The target was the CENP-V/GFA domain-containing protein from Colletotrichum.

Target sequence: MGLKGSCMCQGIKYESSGAFIFDQPGWAAGWDLIRGTEQPLTRDVTEEPKTTALCHCLDCQKWTGSAFTPNAVVSRTAFKVTQGTPDYPVHDLTCEPKSYDVIGDSGKVNRHYFCPTCGSSLYTELDIWPDLTCIKAGGLDEGRAELDGKPAAEIYCKRRVSYLTGIPGVNQAEGLE

Starting minibinder: GTEFLLDMTNAELSDFSDALVGLLWENIPPPSASEEEQAAFRELKRRIHALRAAIQEVIRDNQ

All structures and binding changes described here came from a computational model assessing predicted interfaces, and none was measured.

The first mutant, Glu26Tyr, was likely a poorer binder than the starting design. Glu26, in the binder's second helix, had formed a salt bridge with target Arg43, rested against Pro49 and hydrogen-bonded to the Lys50 backbone. The mutant could not be placed reliably, perhaps because a bulky, neutral ring could not replace the carboxylate's polar interactions.

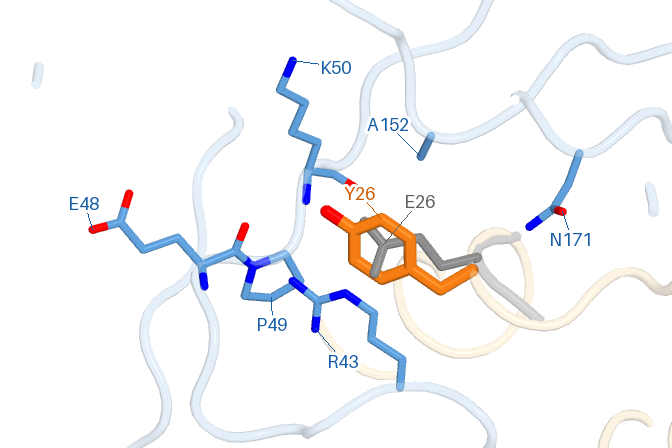
Glu26Tyr on the earlier pose near target Arg43, Pro49 and Lys50, with the old side chain gray, the new one orange and target residues blue. Throughout, dashed lines are the polar contacts of just the one model drawn; the description keeps to bonds found in a majority of the models.

Phe16Tyr was predicted to bind less strongly than the working design, still the starting sequence. Phe16, also in the second helix, had lain against target Trp27, Gly30 and Trp31. No dependable pose emerged, but the added hydroxyl may have been hard to accommodate on this nonpolar patch.

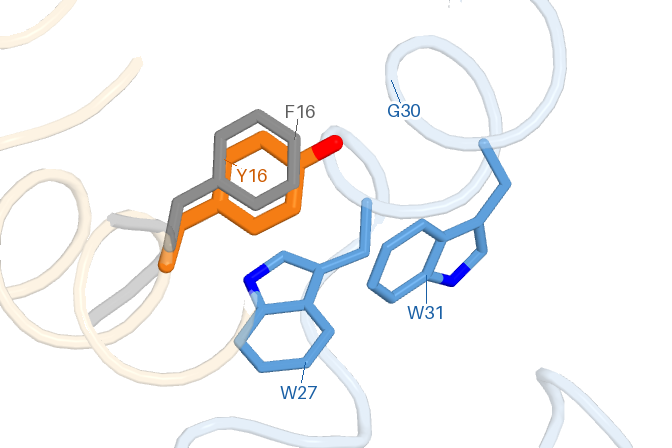
Phe16Tyr beside target Trp27, Gly30 and Trp31.

With Phe16Ile + Glu26Asp, predicted binding appeared greatly diminished. Isoleucine branches close to the backbone and might have fitted the target's tryptophans poorly, while aspartate kept the charge of glutamate but shortened its reach. The pose was uncertain, and neither change could be blamed alone.

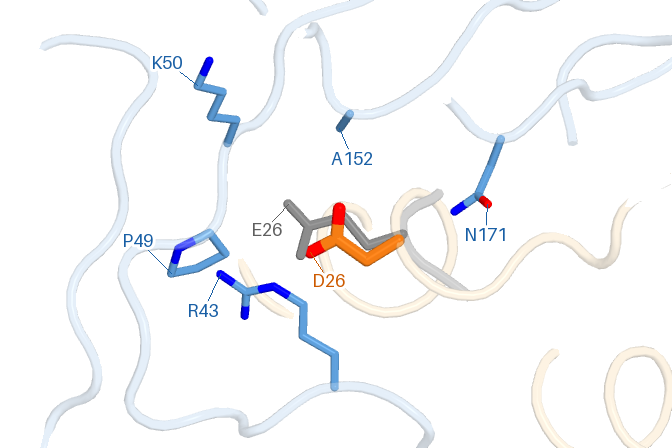
Glu26Asp on the earlier pose near target Arg43, Pro49 and Lys50.

Per the model, Phe4Leu + Gly22Ser probably lowered affinity sharply. Phe4, in the first helix, had covered target Ala29 and Gly30, while Gly22, in the second, had just grazed target Lys50 and Thr51. With no trustworthy pose, both a lost ring and crowding by serine remained possible causes.

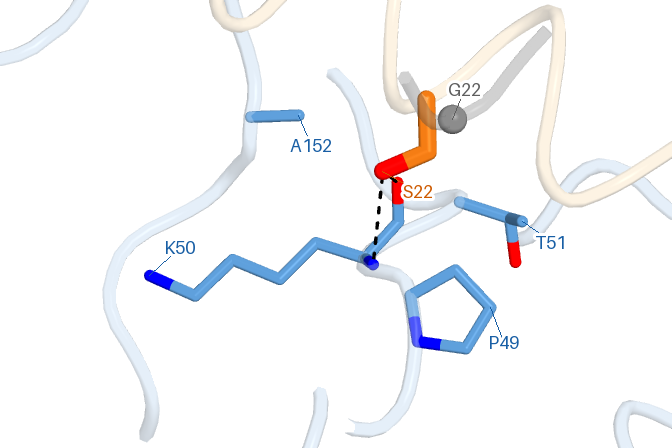
Gly22Ser near target Pro49, Lys50 and Thr51.

Phe4Tyr + Ile28Glu likely made a much poorer binder. Ile28, in the loop after the second helix, had leaned on target Asn171 and Ala173. Both changes put polar groups where hydrocarbon had met the target, a plausible cost, although the model settled on no clear arrangement.

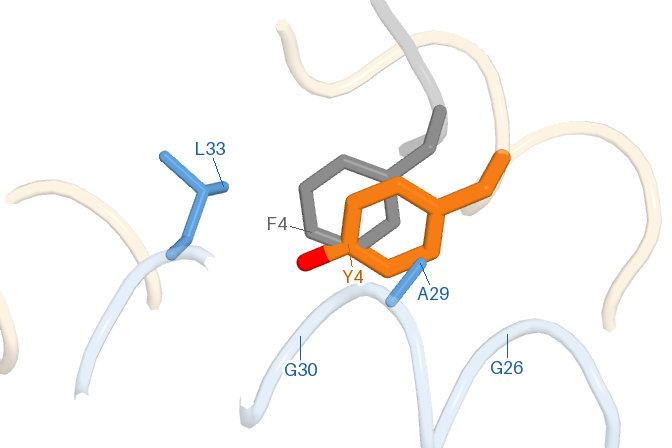
Phe4Tyr beside target Gly26, Ala29, Gly30 and Leu33.

Glu26Leu was expected to bind more weakly than the working design, and its position on the target was unresolved. Leucine is near glutamate in size but offers neither charge nor side-chain hydrogen bonds. Together with the tyrosine and aspartate mutants, this suggested that the site favored a long, acidic side chain.

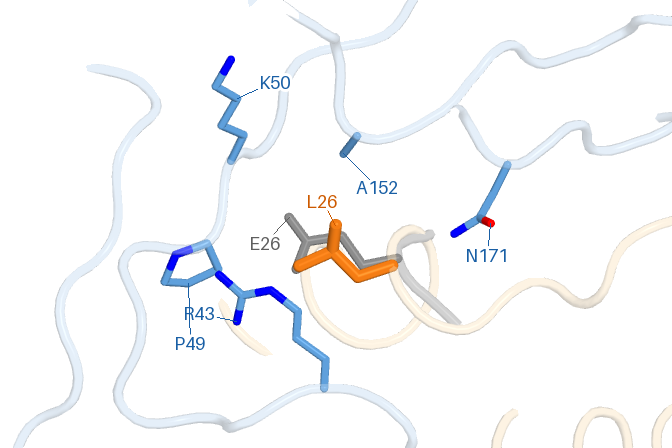
Glu26Leu on the earlier pose near target Arg43, Pro49 and Lys50.

In the presence of Phe16Met + Phe41Tyr, modelled binding appeared enhanced, and this became the working design. Met16 lay against target Gly26 and Trp27, giving up Gly30 and Trp31, while Tyr41, in the third helix, only brushed target Glu177, as phenylalanine had. Elsewhere, binder Phe4 reached target Gly26 and binder Glu12 reached Gln24, though binder Leu20 left target Ile34. Flexible, nonpolar methionine may have let the helices settle differently, but neither change was tested alone.

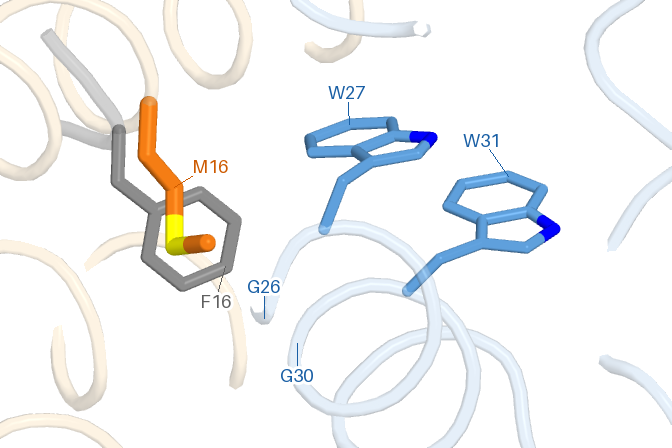
Phe16Met among target Gly26, Trp27, Gly30 and Trp31.

According to the model, Met8Ala + Gln56Asp probably reduced affinity greatly. Met8, in a binder loop, had lightly touched target Pro25 and Gly26, and Gln56, in the third helix, had hydrogen-bonded to target Asp131. No reliable complex was obtained, but an aspartate facing Asp131 could have exchanged that bond for repulsion.

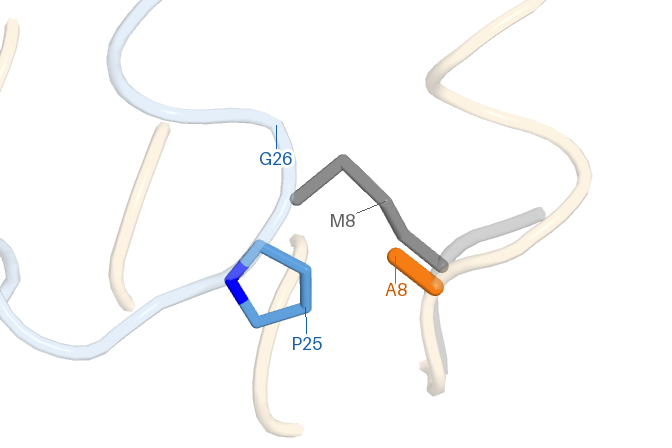
Met8Ala on the earlier pose near target Pro25 and Gly26.

Phe4Leu + Leu23Glu + Asn27Phe was likely a far weaker binder than the working design. In the second helix, Leu23 had nestled among target Trp27, Trp31, Val45 and Pro49, and Asn27 had hydrogen-bonded to target Thr42. The mutant put a charge in a greasy site, removed that bonding group and again lost the Phe4 ring. Its pose was too uncertain to separate these possible costs.

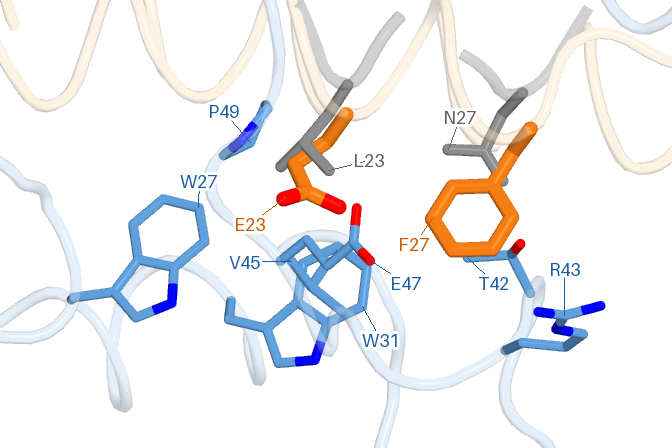
Leu23Glu + Asn27Phe on the earlier pose near target Trp27, Trp31, Thr42 and Val45.

Leu6Asp was predicted to bind less strongly. Neither residue at this first-helix position made lasting contact with the target, yet hydrogen bonds from binder Ser14 and Asp18 to target Ser75 disappeared, while binder Lys45 gained one to the Glu177 backbone. The effect was presumably indirect, perhaps through disturbed packing within the binder.

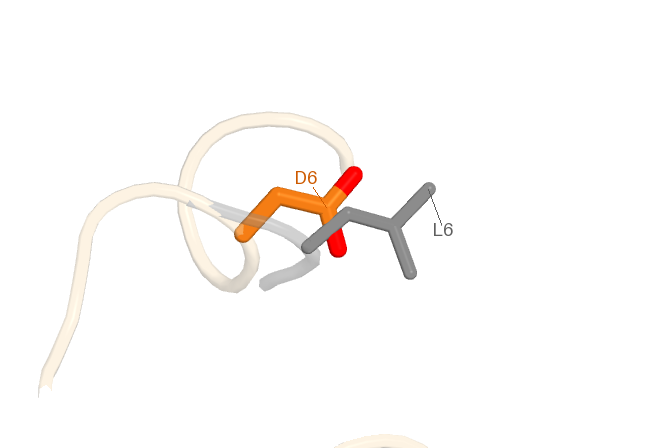
Leu6Asp, with no target residue close enough to draw.

With Glu12Ile + Ala19Pro + Arg47Glu, computed binding appeared severely diminished, and no convincing pose was found. Binder Glu12 had touched target Gln24 and Pro25, and binder Ala19 had met Ile21. Arg47, in the third helix, had hydrogen-bonded to the target's Ile34 backbone. Proline could have kinked the second helix and glutamate could not donate arginine's bond, but the contributions were not isolated.

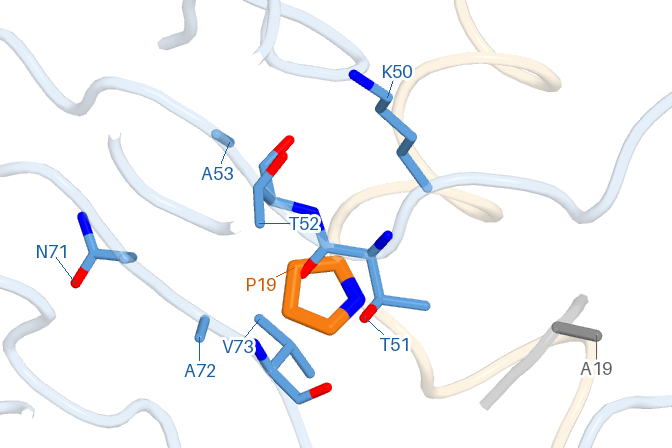
Ala19Pro on the earlier pose near target Thr51, Ala53 and Val73.

Per the model, Leu6Asp + Glu57Arg probably lowered affinity substantially. Neither position, the latter in the third helix, engaged the target before or after. Binder Leu23 lost target Val45 and Pro49, and binder Ala19 shifted from Ile21 to Pro49. Even a regained salt bridge between binder Glu26 and target Arg43 did not compensate, and the contacts did not explain the size of the drop.

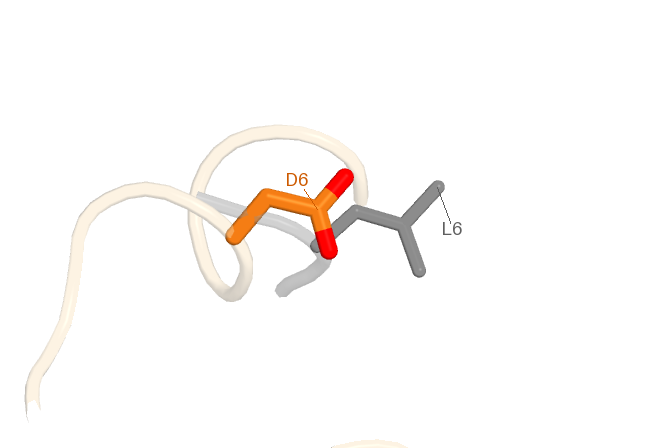
Leu6Asp, too far from the target for any of its residues to appear.

Glu12Gln + Asp18Asn + Ala33Asp likely gave a much better binder, and it became the working design. In the second helix, Asp18 had touched target Val74 and hydrogen-bonded to Ser75. Asn18 instead lay against Thr51, Val73, Val74 and Leu132 and bonded to the Val73 backbone, while binder Asp15 took up a bond to Ser75. Binder Gln12 kept contact with target Pro25, and Asp33 sat in a loop clear of the target. Position 18 showed the clearest rearrangement, but this mutant alone could not assign the credit.

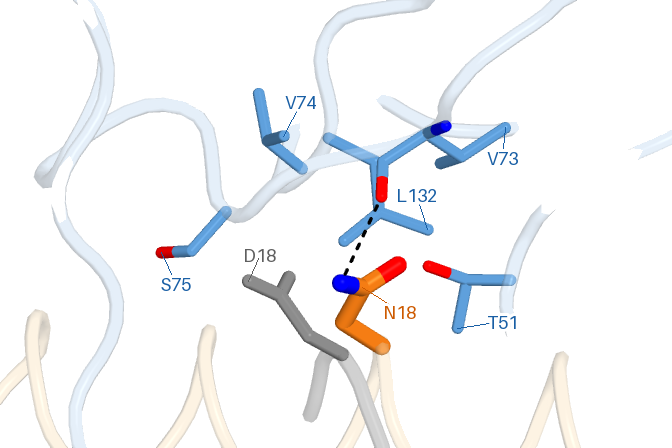
Asp18Asn among target Thr51, Val73, Val74, Ser75 and Leu132.

Ser32Asp was predicted to bind more strongly than the working design and was carried forward. This loop position stayed off the target with either residue. Binder Asn27 recovered its hydrogen bond to target Thr42, while binder Glu26 stopped packing against Lys50. An effect on loop shape or overall charge was conceivable, but no direct contact accounted for the gain.

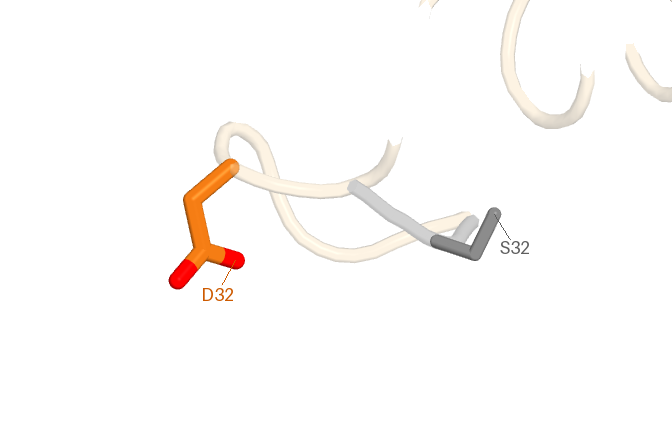
Ser32Asp, with the old binder laid onto the new pose and no target residue near enough to draw.

In the presence of Ala11Ser, predicted binding appeared essentially unaffected, and the change was not kept. Ala11, in the second helix, had skimmed target Ser75 and Thr77, and serine skimmed only Thr77. This edge position seemed to tolerate either small residue.

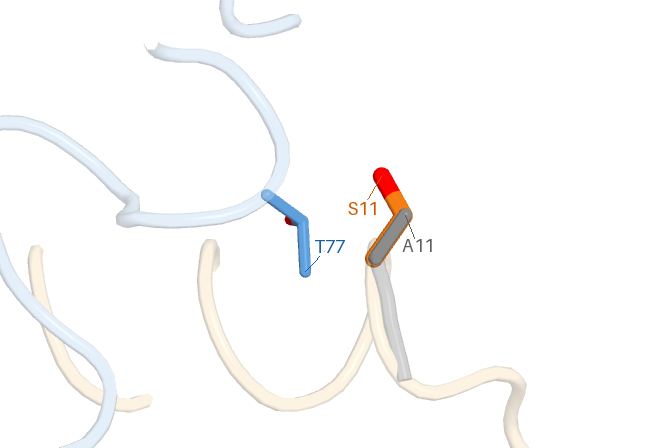
Ala11Ser near target Thr77.

The model indicated that Ser14Asn probably lowered affinity. Like serine, this second-helix asparagine touched target Ser75, and it also reached Asp131 and hydrogen-bonded to Thr77. However, binder Gln56 lost its bond to Asp131, so the larger side chain may have disrupted more than it added.

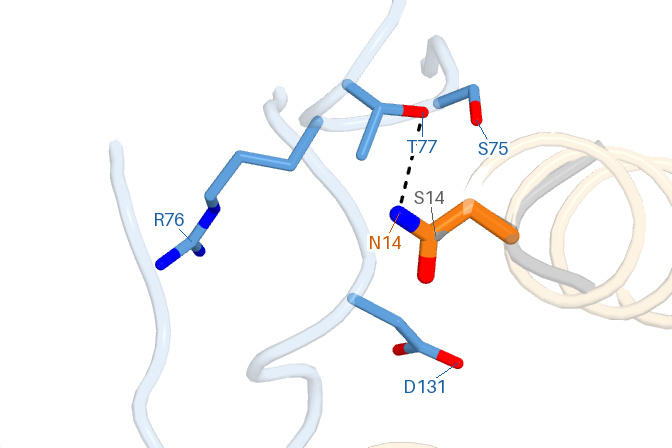
Ser14Asn beside target Ser75, Thr77 and Asp131.

Asn18Asp, a reversion, was likely a far poorer binder than the working design. Aspartate returned to target Val74 and Ser75, abandoning Thr51, Val73 and Leu132, and binder Asp15 lost its bond to Ser75. This isolated the importance of Asn18. The likely reason was that a neutral amide can lie against nonpolar residues and donate a hydrogen bond to a backbone carbonyl, whereas a carboxylate resists burial and cannot donate one.

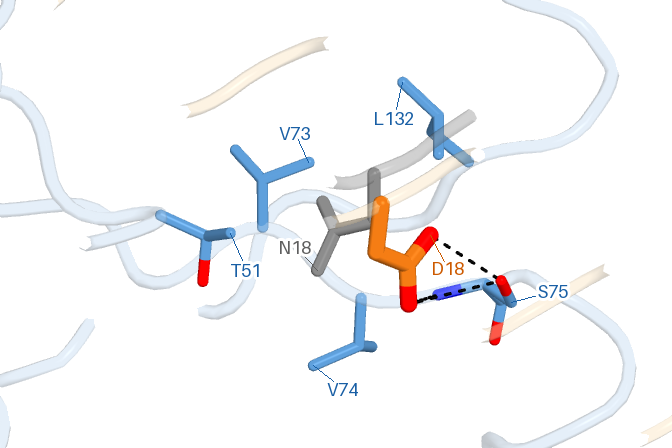
Asn18Asp among target Thr51, Val73, Val74, Ser75 and Leu132.

Thr2Val + Phe4Met + Leu44Val was expected to bind much less strongly. Binder Phe4 had spanned target Gly26, Ala29, Gly30 and Leu33, but methionine retained only Leu33. Near the binder's N-terminus, Val2 lost threonine's faint contact with Leu33. In the third helix, Val44 met target Leu41, while binder Glu43 and Arg47 lost it. The missing ring was a plausible cause, though Phe4 was never changed alone.

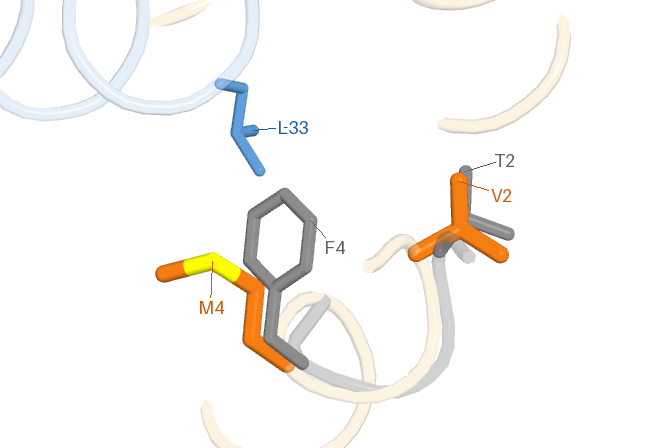
Thr2Val + Phe4Met near target Leu33, with the old binder laid onto the new pose.

The best design overall carried Glu12Gln + Phe16Met + Asp18Asn + Ser32Asp + Ala33Asp + Phe41Tyr, and was predicted to bind far better than the start, with a confidently modelled interface.

Final minibinder: GTEFLLDMTNAQLSDMSNALVGLLWENIPPPDDSEEEQAAYRELKRRIHALRAAIQEVIRDNQ

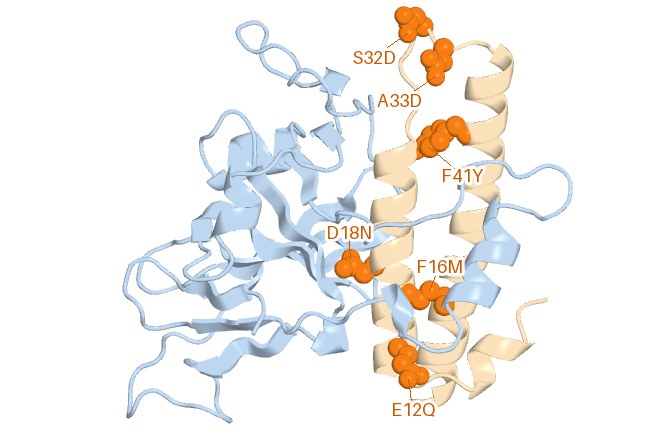
The whole final complex, with the target pale blue, the binder pale orange and side chains that differ from the start as orange spheres.

The predictions favored an interface carried mainly by the binder's second helix. The clearest preference was for neutral Asn18 against the target's Val73 strand, supported by a long, acidic Glu26 near the target's Lys50 backbone and a small residue at position 14. Binder Trp25 filled a broad site including target Ala53, Val73, Trp129 and Ile155, although it was never varied. The target helix from Trp27 to Ile34 appeared to suit nonpolar partners, namely aromatic Phe4, flexible Met16, Leu23 and Leu51. Polar groups completed the interface, with binder Ser17, Arg52 and Gln56 engaging target Asp131, Lys45 and His49 engaging Glu177, Asn27 bonding to Thr42, and Arg47 to the Ile34 backbone.

Among single changes, the predictions disfavored aspartate at binder positions 6 and 18, asparagine at 14, tyrosine at 16, and leucine or tyrosine at 26. More tentatively, because the evidence came from combined changes, they argued against replacing Phe4, putting proline in the second helix, and placing acids against the target's tryptophans or Asp131.